# Mutating a minibinder against a peptidylprolyl isomerase from the FCB group

The surface covered by this 72-residue minibinder was mostly one helix of its target, a peptidylprolyl isomerase from the FCB group of bacteria. That helix offered glutamates toward one end, lysines toward the other and a small hydrophobic patch along its face.

Target sequence: MRAAHIVVDNEALAEVLLTKAKAGADFSLLARTHSKDPSGSDGGDLGPFKPGDLIPAFEQLVQSLAPGDVGGALKTPRGFHVIKRIY

Starting binder: QSRRERRRRIRRLFRRMRRRIRRSRDGSEIFYRVLASLGVRVPREEAKTIFEKFRDDEEKFFEVFFELYEMQ

Backbone model:
């Protein structure tokens, strides 16, 4: 599997970003603009990962998405995640 | 206008919207139309999703409403 994410500290901002991404906004641009995660400068791309590599709730959400779809917001200890499945 | 001034203005509008919603069975449609009147372009289905997620948490609902306005 492969996914990208945007991580923010504010739930309202995460929900707005999710809404914009679902409406077709450029996910990479949103990540570069808003994400606090180091991956944000690379469009939020986490690269390929295998089952067990990431937090189970994150992986379960990605598995529930069709490729290209966006989901969330997912709350973790790191903040609020907006997640796009790449494949 | 400063962000604080815009926030106060939008909160008043938000409270008026909520009064209309409480008197209606079409709360998500009222929300969608209020956003549209402010120039906020959100698809009807996404507006419905937001409404259903936050309708029972006024404080969070207002925060989402205000951020939608600010990020247009």

The binder met this surface mainly with helices 3 and 4. Nothing was measured: the structures came from a prediction model, and each outcome from comparing how it rated the interfaces. Every mutant was built on and compared with the best design so far, called the template, which at first was the starting binder.

## Isoleucine 50 to asparagine and methionine 71 to asparagine

In binder helix 3, Ile50 rested against target Thr19. In helix 4, Met71 lay across target Leu13, Val16, Lys20 and His34, with a backbone hydrogen bond to Lys20. With asparagine at both positions, the mutant was predicted to bind worse. It could not be placed reliably on the target, perhaps because two hydrophobic side chains had become polar.

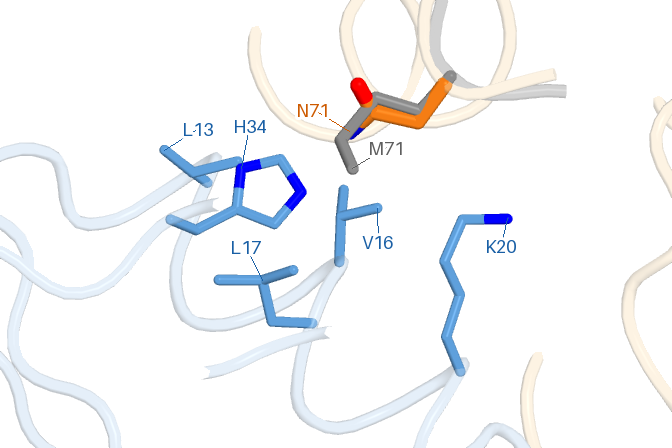
Methionine 71 to asparagine, overlaid on the template's pose, with the old side chain gray, the new one orange and target Leu13, Val16, Lys20 and His34 blue. Each close-up shows one of several predicted models, with close polar atoms joined by dashes; the text follows the consensus of the predictions, so the two can differ.

## Proline 43 to glutamate and methionine 71 to arginine

The binder's loop residue Pro43, which touched target Ala23, became glutamate, while Met71 on the hydrophobic patch became arginine. A weaker binder was expected, and its pose was uncertain. Arginine may have been unwelcome beside target Lys20, but its effect could not be separated from the loop mutation.

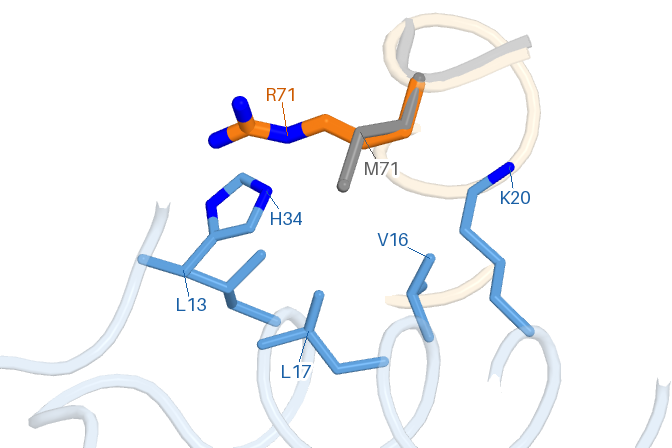
Methionine 71 to arginine, overlaid near target Leu13, Val16, Lys20 and His34.

## Isoleucine 50 to serine

This mutant changed only the binder's Ile50, the neighbor of target Thr19, to serine. Predicted binding got worse, with no dependable pose. Serine probably lacked the nonpolar bulk to cover the threonine's methyl group or to support the binder's own helices.

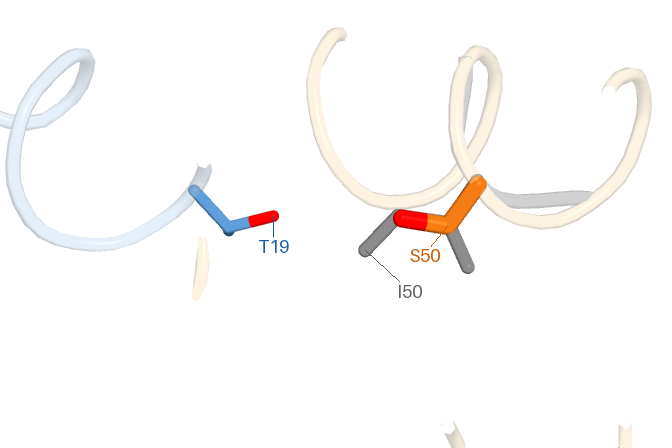
Isoleucine 50 to serine, overlaid beside target Thr19.

## Glutamate 63 to phenylalanine and methionine 71 to alanine

In binder helix 4, phenylalanine replaced Glu63, which only grazed target Ala12, and alanine replaced Met71 over target Leu13 and Val16. The pair was predicted to bind worse. No clear arrangement emerged. Alanine was plausibly too short to span the patch, although the phenylalanine may also have contributed.

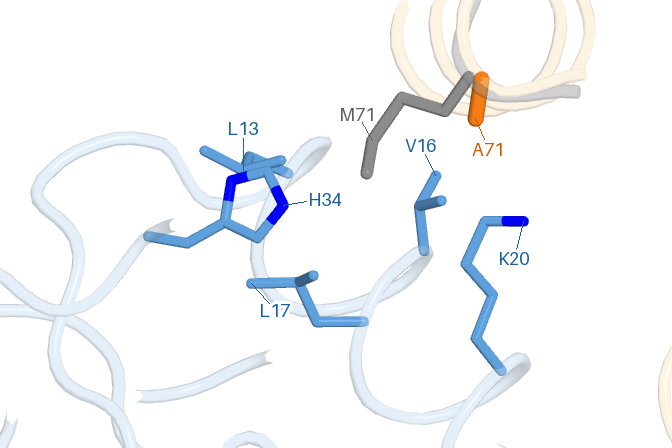
Methionine 71 to alanine, overlaid near target Leu13, Val16, Lys20 and His34.

## Valine 64 to asparagine

Val64 in binder helix 4 sat against target Ala12. Asparagine there was expected to make a weaker binder, and the complex was poorly defined. The likely problem was an amide facing a methyl group, which offered no hydrogen bonds to replace those with water.

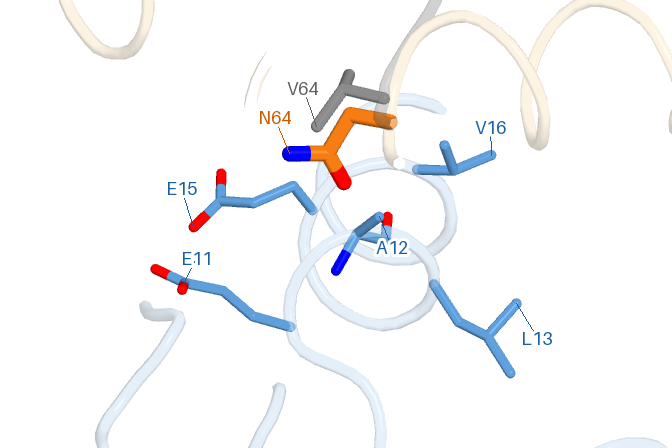
Valine 64 to asparagine, overlaid near target Ala12, Glu15 and Val16.

## Valine 64 to methionine and methionine 71 to glutamate

The binder's Val64, against target Ala12, became methionine, and Met71, reaching from target Leu13 to His34, became glutamate. This mutant was predicted to bind worse. Its contacts could not be trusted, so crowding at Ala12 and a charge on the hydrophobic patch both remained possible causes.

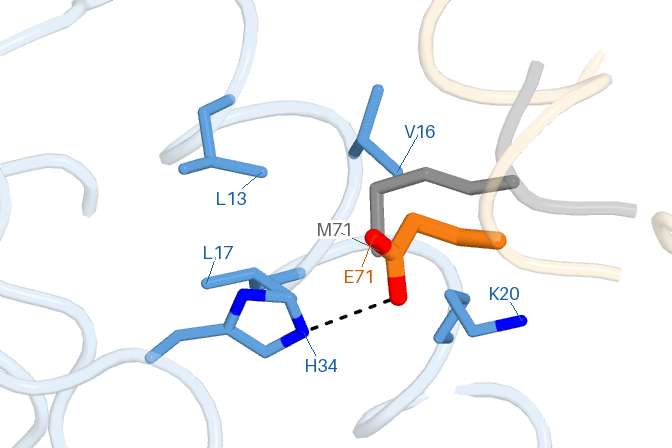
Methionine 71 to glutamate, with target Leu13, Val16, Lys20 and His34.

## Lysine 60 to asparagine

Lys60 in binder helix 4 lay against target Glu11 and formed a salt bridge with it. Changing it to asparagine weakened predicted binding and left the pose in doubt. A short, neutral side chain presumably could not replace that charge pair.

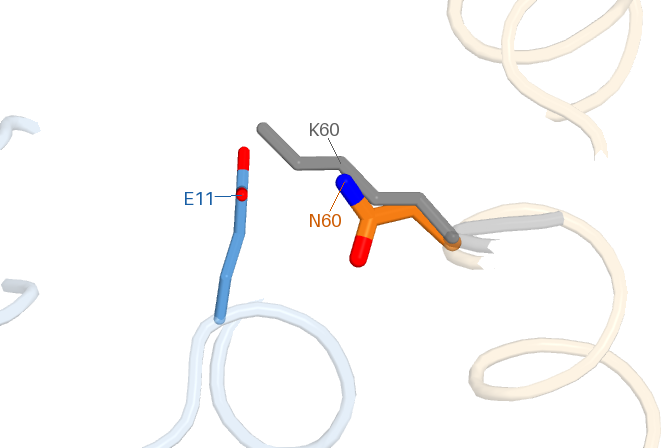
Lysine 60 to asparagine, overlaid beside target Glu11.

## Lysine 53 to asparagine

In binder helix 3, Lys53 leaned on target Glu15 and made a salt bridge to it. The asparagine mutant was expected to be a weaker binder. It found no convincing placement, suggesting that this glutamate also favored a positive partner. The starting design remained the template.

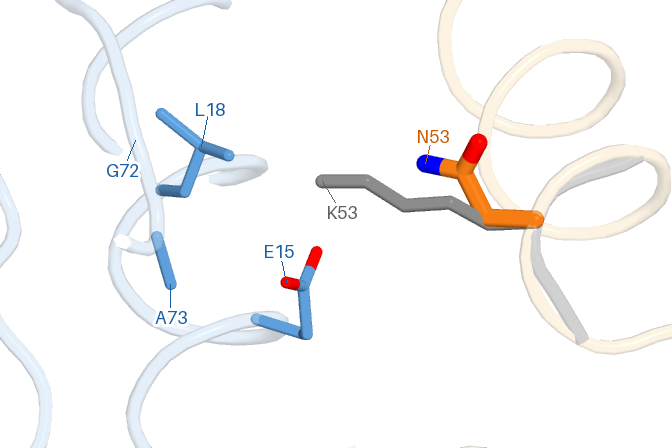
Lysine 53 to asparagine, overlaid near target Glu15 and Leu18.

## Leucine 68 to phenylalanine

Leu68 in binder helix 4 contacted target Val16. With phenylalanine in its place, the mutant was predicted to bind better. The ring kept the Val16 contact and also reached target Thr19, so it probably helped by covering more nonpolar surface along the helix. This mutant became the template.

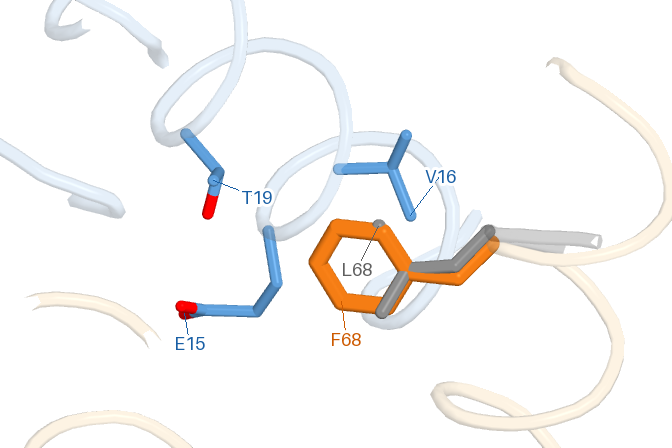
Leucine 68 to phenylalanine, with target Glu15, Val16 and Thr19.

## Phenylalanine 54 to lysine and phenylalanine 68 to glutamine

Phe54 in binder helix 3, now against target Glu11 and Glu15, became lysine, while Phe68, over target Val16 and Thr19, became glutamine. A far weaker binder was expected, and no reliable pose was found. Losing two rings apparently outweighed any attraction between the lysine and the glutamates.

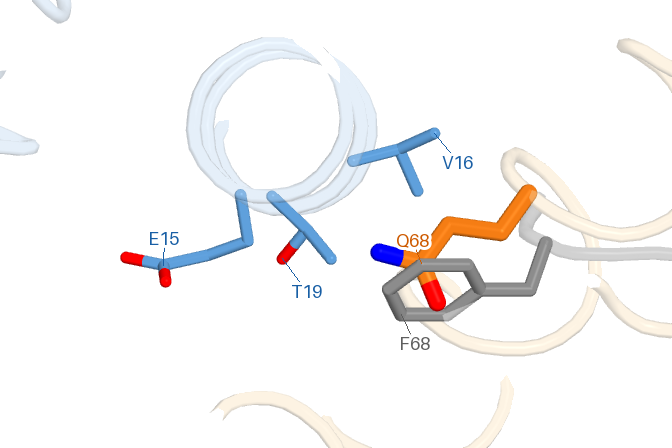
Phenylalanine 68 to glutamine, overlaid near target Glu15, Val16 and Thr19.

## Glutamate 67 to aspartate

In the template, Glu67 of helix 4 stretched over target Ala12, Leu13 and Val16. Aspartate kept the charge with one methylene fewer. The mutant was predicted to bind far worse, and its placement was uncertain. Glutamate may have served through its reach over the patch, though aspartate's lower helix propensity could also have mattered.

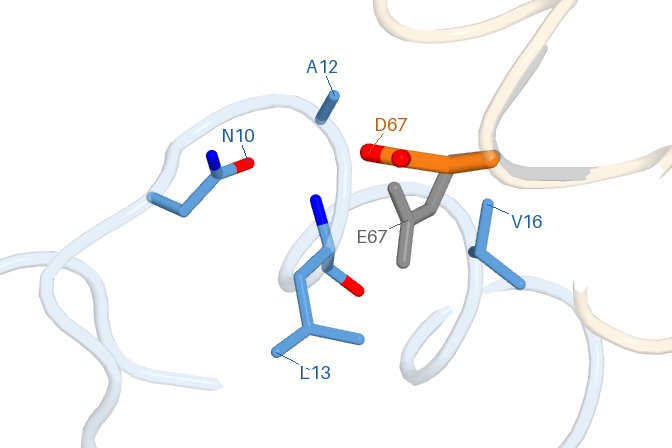
Glutamate 67 to aspartate, overlaid near target Ala12, Leu13 and Val16.

## Glutamate 63 to histidine and valine 64 to alanine

Histidine replaced the binder's Glu63, which brushed target Ala12, and alanine replaced Val64, which pressed against it. Predicted binding fell sharply, without a trustworthy pose. Valine may have had the size and shape that suited this spot, but the histidine could have shared the blame.

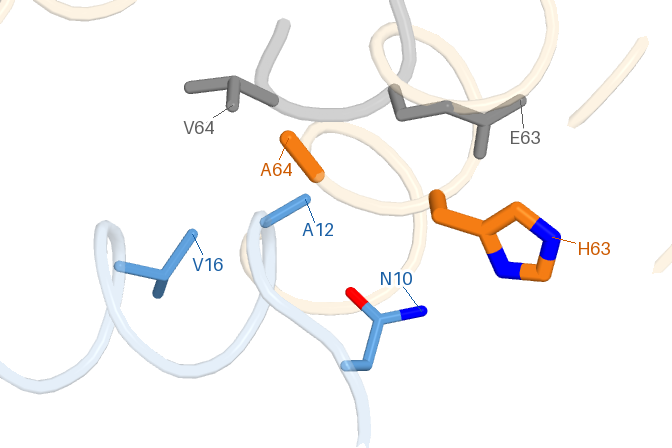
Valine 64 to alanine and glutamate 63 to histidine, with target Asn10, Ala12 and Val16.

## Lysine 60 to tyrosine

Here the binder's Lys60, the salt-bridge partner of target Glu11, became tyrosine. The result was expected to be a much weaker binder. The complex was unresolved, and as with asparagine, loss of the flexible, positively charged lysine was a plausible cause.

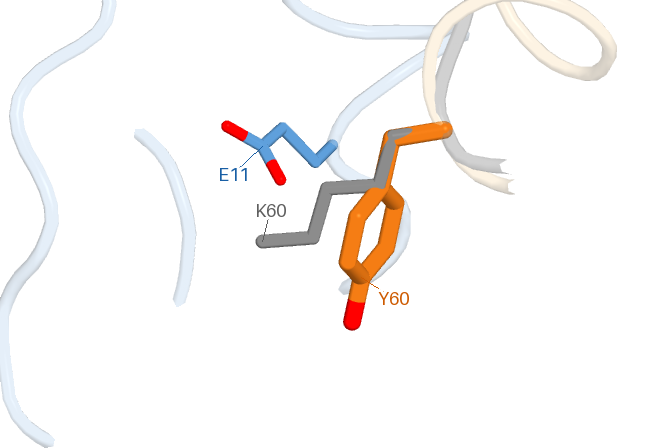
Lysine 60 to tyrosine, overlaid beside target Glu11.

## Phenylalanine 54 to glutamine

The binder's Phe54, lying on target Glu11 and Glu15, was changed alone to glutamine. This mutant was predicted to bind far worse and had no settled pose. The ring may have covered the carbon stems of the glutamates or braced the binder's fold in a way glutamine could not.

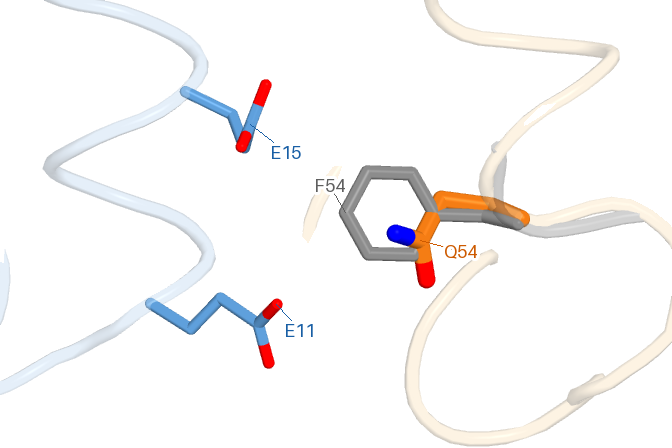
Phenylalanine 54 to glutamine, overlaid near target Glu11 and Glu15.

## Threonine 49 to arginine

Thr49 in binder helix 3 had no consistent contact with the target. With arginine there, the mutant was predicted to bind far better and became the template. Arg49 formed a salt bridge with target Glu15, which seemingly outweighed its closeness to the positive target Lys22. Elsewhere, binder Pro43 left target Ala23, and binder Lys53 no longer lay snugly against Glu15.

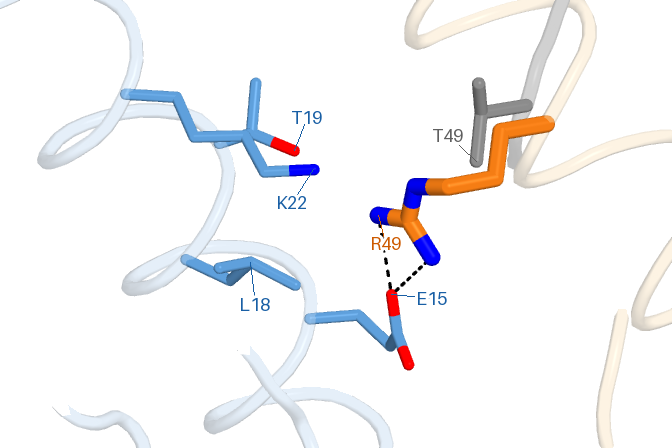
Threonine 49 to arginine, with target Glu15, Leu18, Thr19 and Lys22.

## Arginine 20 to alanine and glutamate 59 to lysine

Arg20 in binder helix 1 became alanine, and Glu59 in helix 4 became lysine. Neither had touched the target consistently. This mutant was expected to be a stronger binder, and both mutations were carried forward. The new residues made no lasting contacts either, so the contacts did not explain the gain.

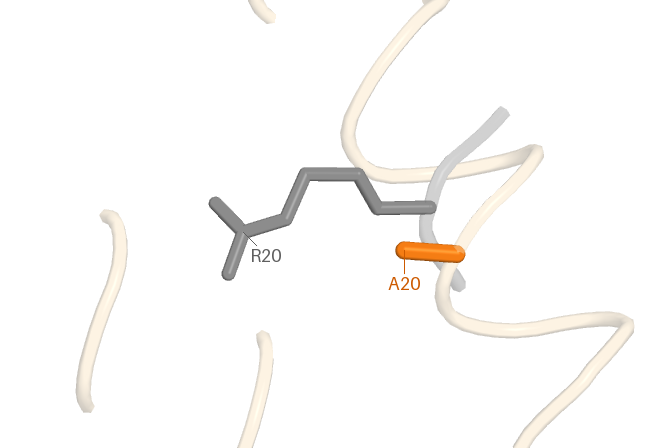
Arginine 20 to alanine, with no target residue near enough to draw.

## Arginine 49 to phenylalanine

Phenylalanine replaced the binder's Arg49, which paired with target Glu15 and sat near Lys22. Predicted binding was far worse. The ring only skimmed Lys22, and the missing Glu15 bridge was the likeliest cause. The bridge from binder Glu46 to target Lys22 also went, as did binder Phe54's contact with Glu11. Renewed packing of binder Pro43, Lys53 and Lys60 against target Ala23, Glu15 and Glu11, respectively, did not compensate.

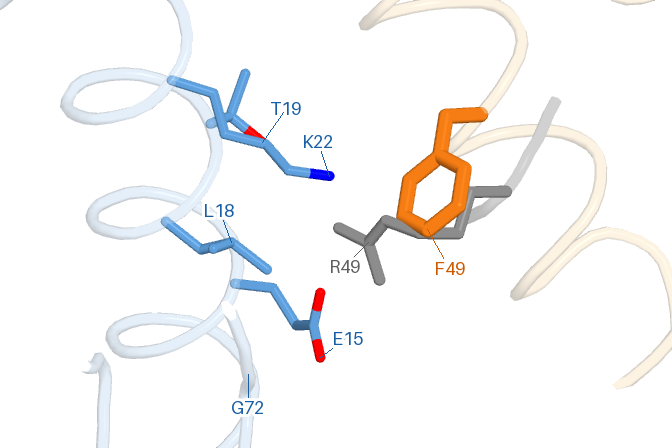
Arginine 49 to phenylalanine, with target Glu15, Leu18, Thr19 and Lys22.

## Phenylalanine 54 to leucine and lysine 60 to arginine

The binder's Phe54, over target Glu11 and Glu15, became leucine, and Lys60, paired with Glu11, became arginine. A far weaker binder was expected, with no credible pose. Hydrophobicity and charge were both preserved, so shape probably mattered at one or both positions.

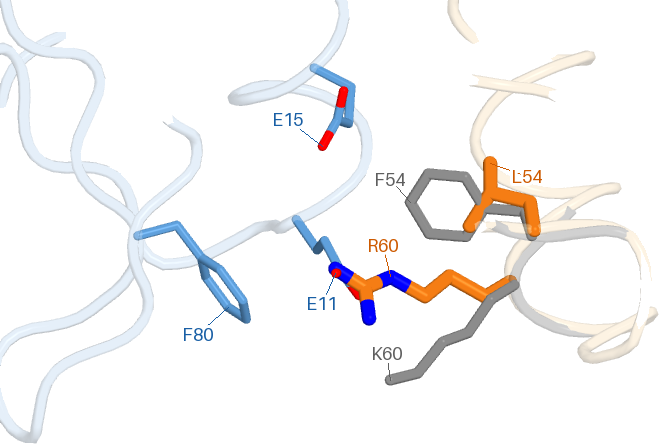
Phenylalanine 54 to leucine and lysine 60 to arginine, overlaid near target Glu11, Glu15 and Phe80.

## The final design and what the target favored

The best design carried leucine 68 to phenylalanine, threonine 49 to arginine, arginine 20 to alanine and glutamate 59 to lysine. It was predicted to bind far better than the start, and its interface was modelled with confidence.

Final binder: QSRRERRRRIRRLFRRMRRAIRRSRDGSEIFYRVLASLGVRVPREEAKRIFEKFRDDEKKFFEVFFEFYEMQ

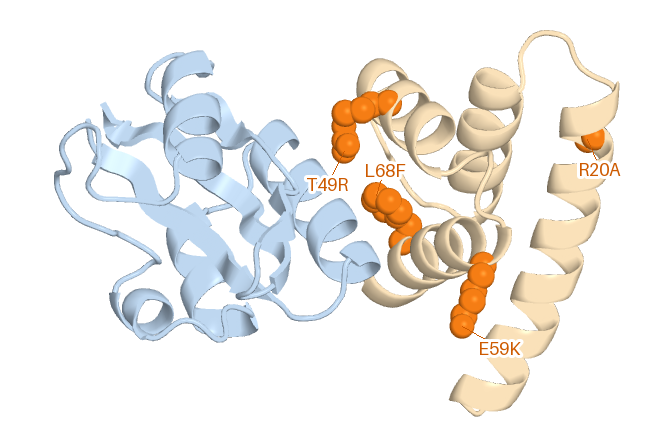
The final complex, with the target pale blue, the binder pale orange and side chains that differ from the start as orange spheres.

The predictions favored long, positive side chains facing target Glu11 and Glu15. In the final binder, Arg49 paired with Glu15, Lys60 with Glu11 and Lys53 with both, while the Phe54 ring lay against the two glutamates. At the helix's other end, binder Glu46 paired with target Lys22, and binder Val42 touched target Thr19.

Over target Ala12, Leu13, Val16 and Thr19, the predictions favored close packing from a compact Val64, a full-length Glu67, an aromatic Phe68 and a long, nonpolar Met71, although Met71 was never mutated alone. Isoleucine was also preferred to serine at binder position 50.

The predictions argued against neutralizing the binder's positive salt-bridge partners, making its hydrophobic contacts polar, or assuming that a conservative mutation such as glutamate 67 to aspartate would be harmless.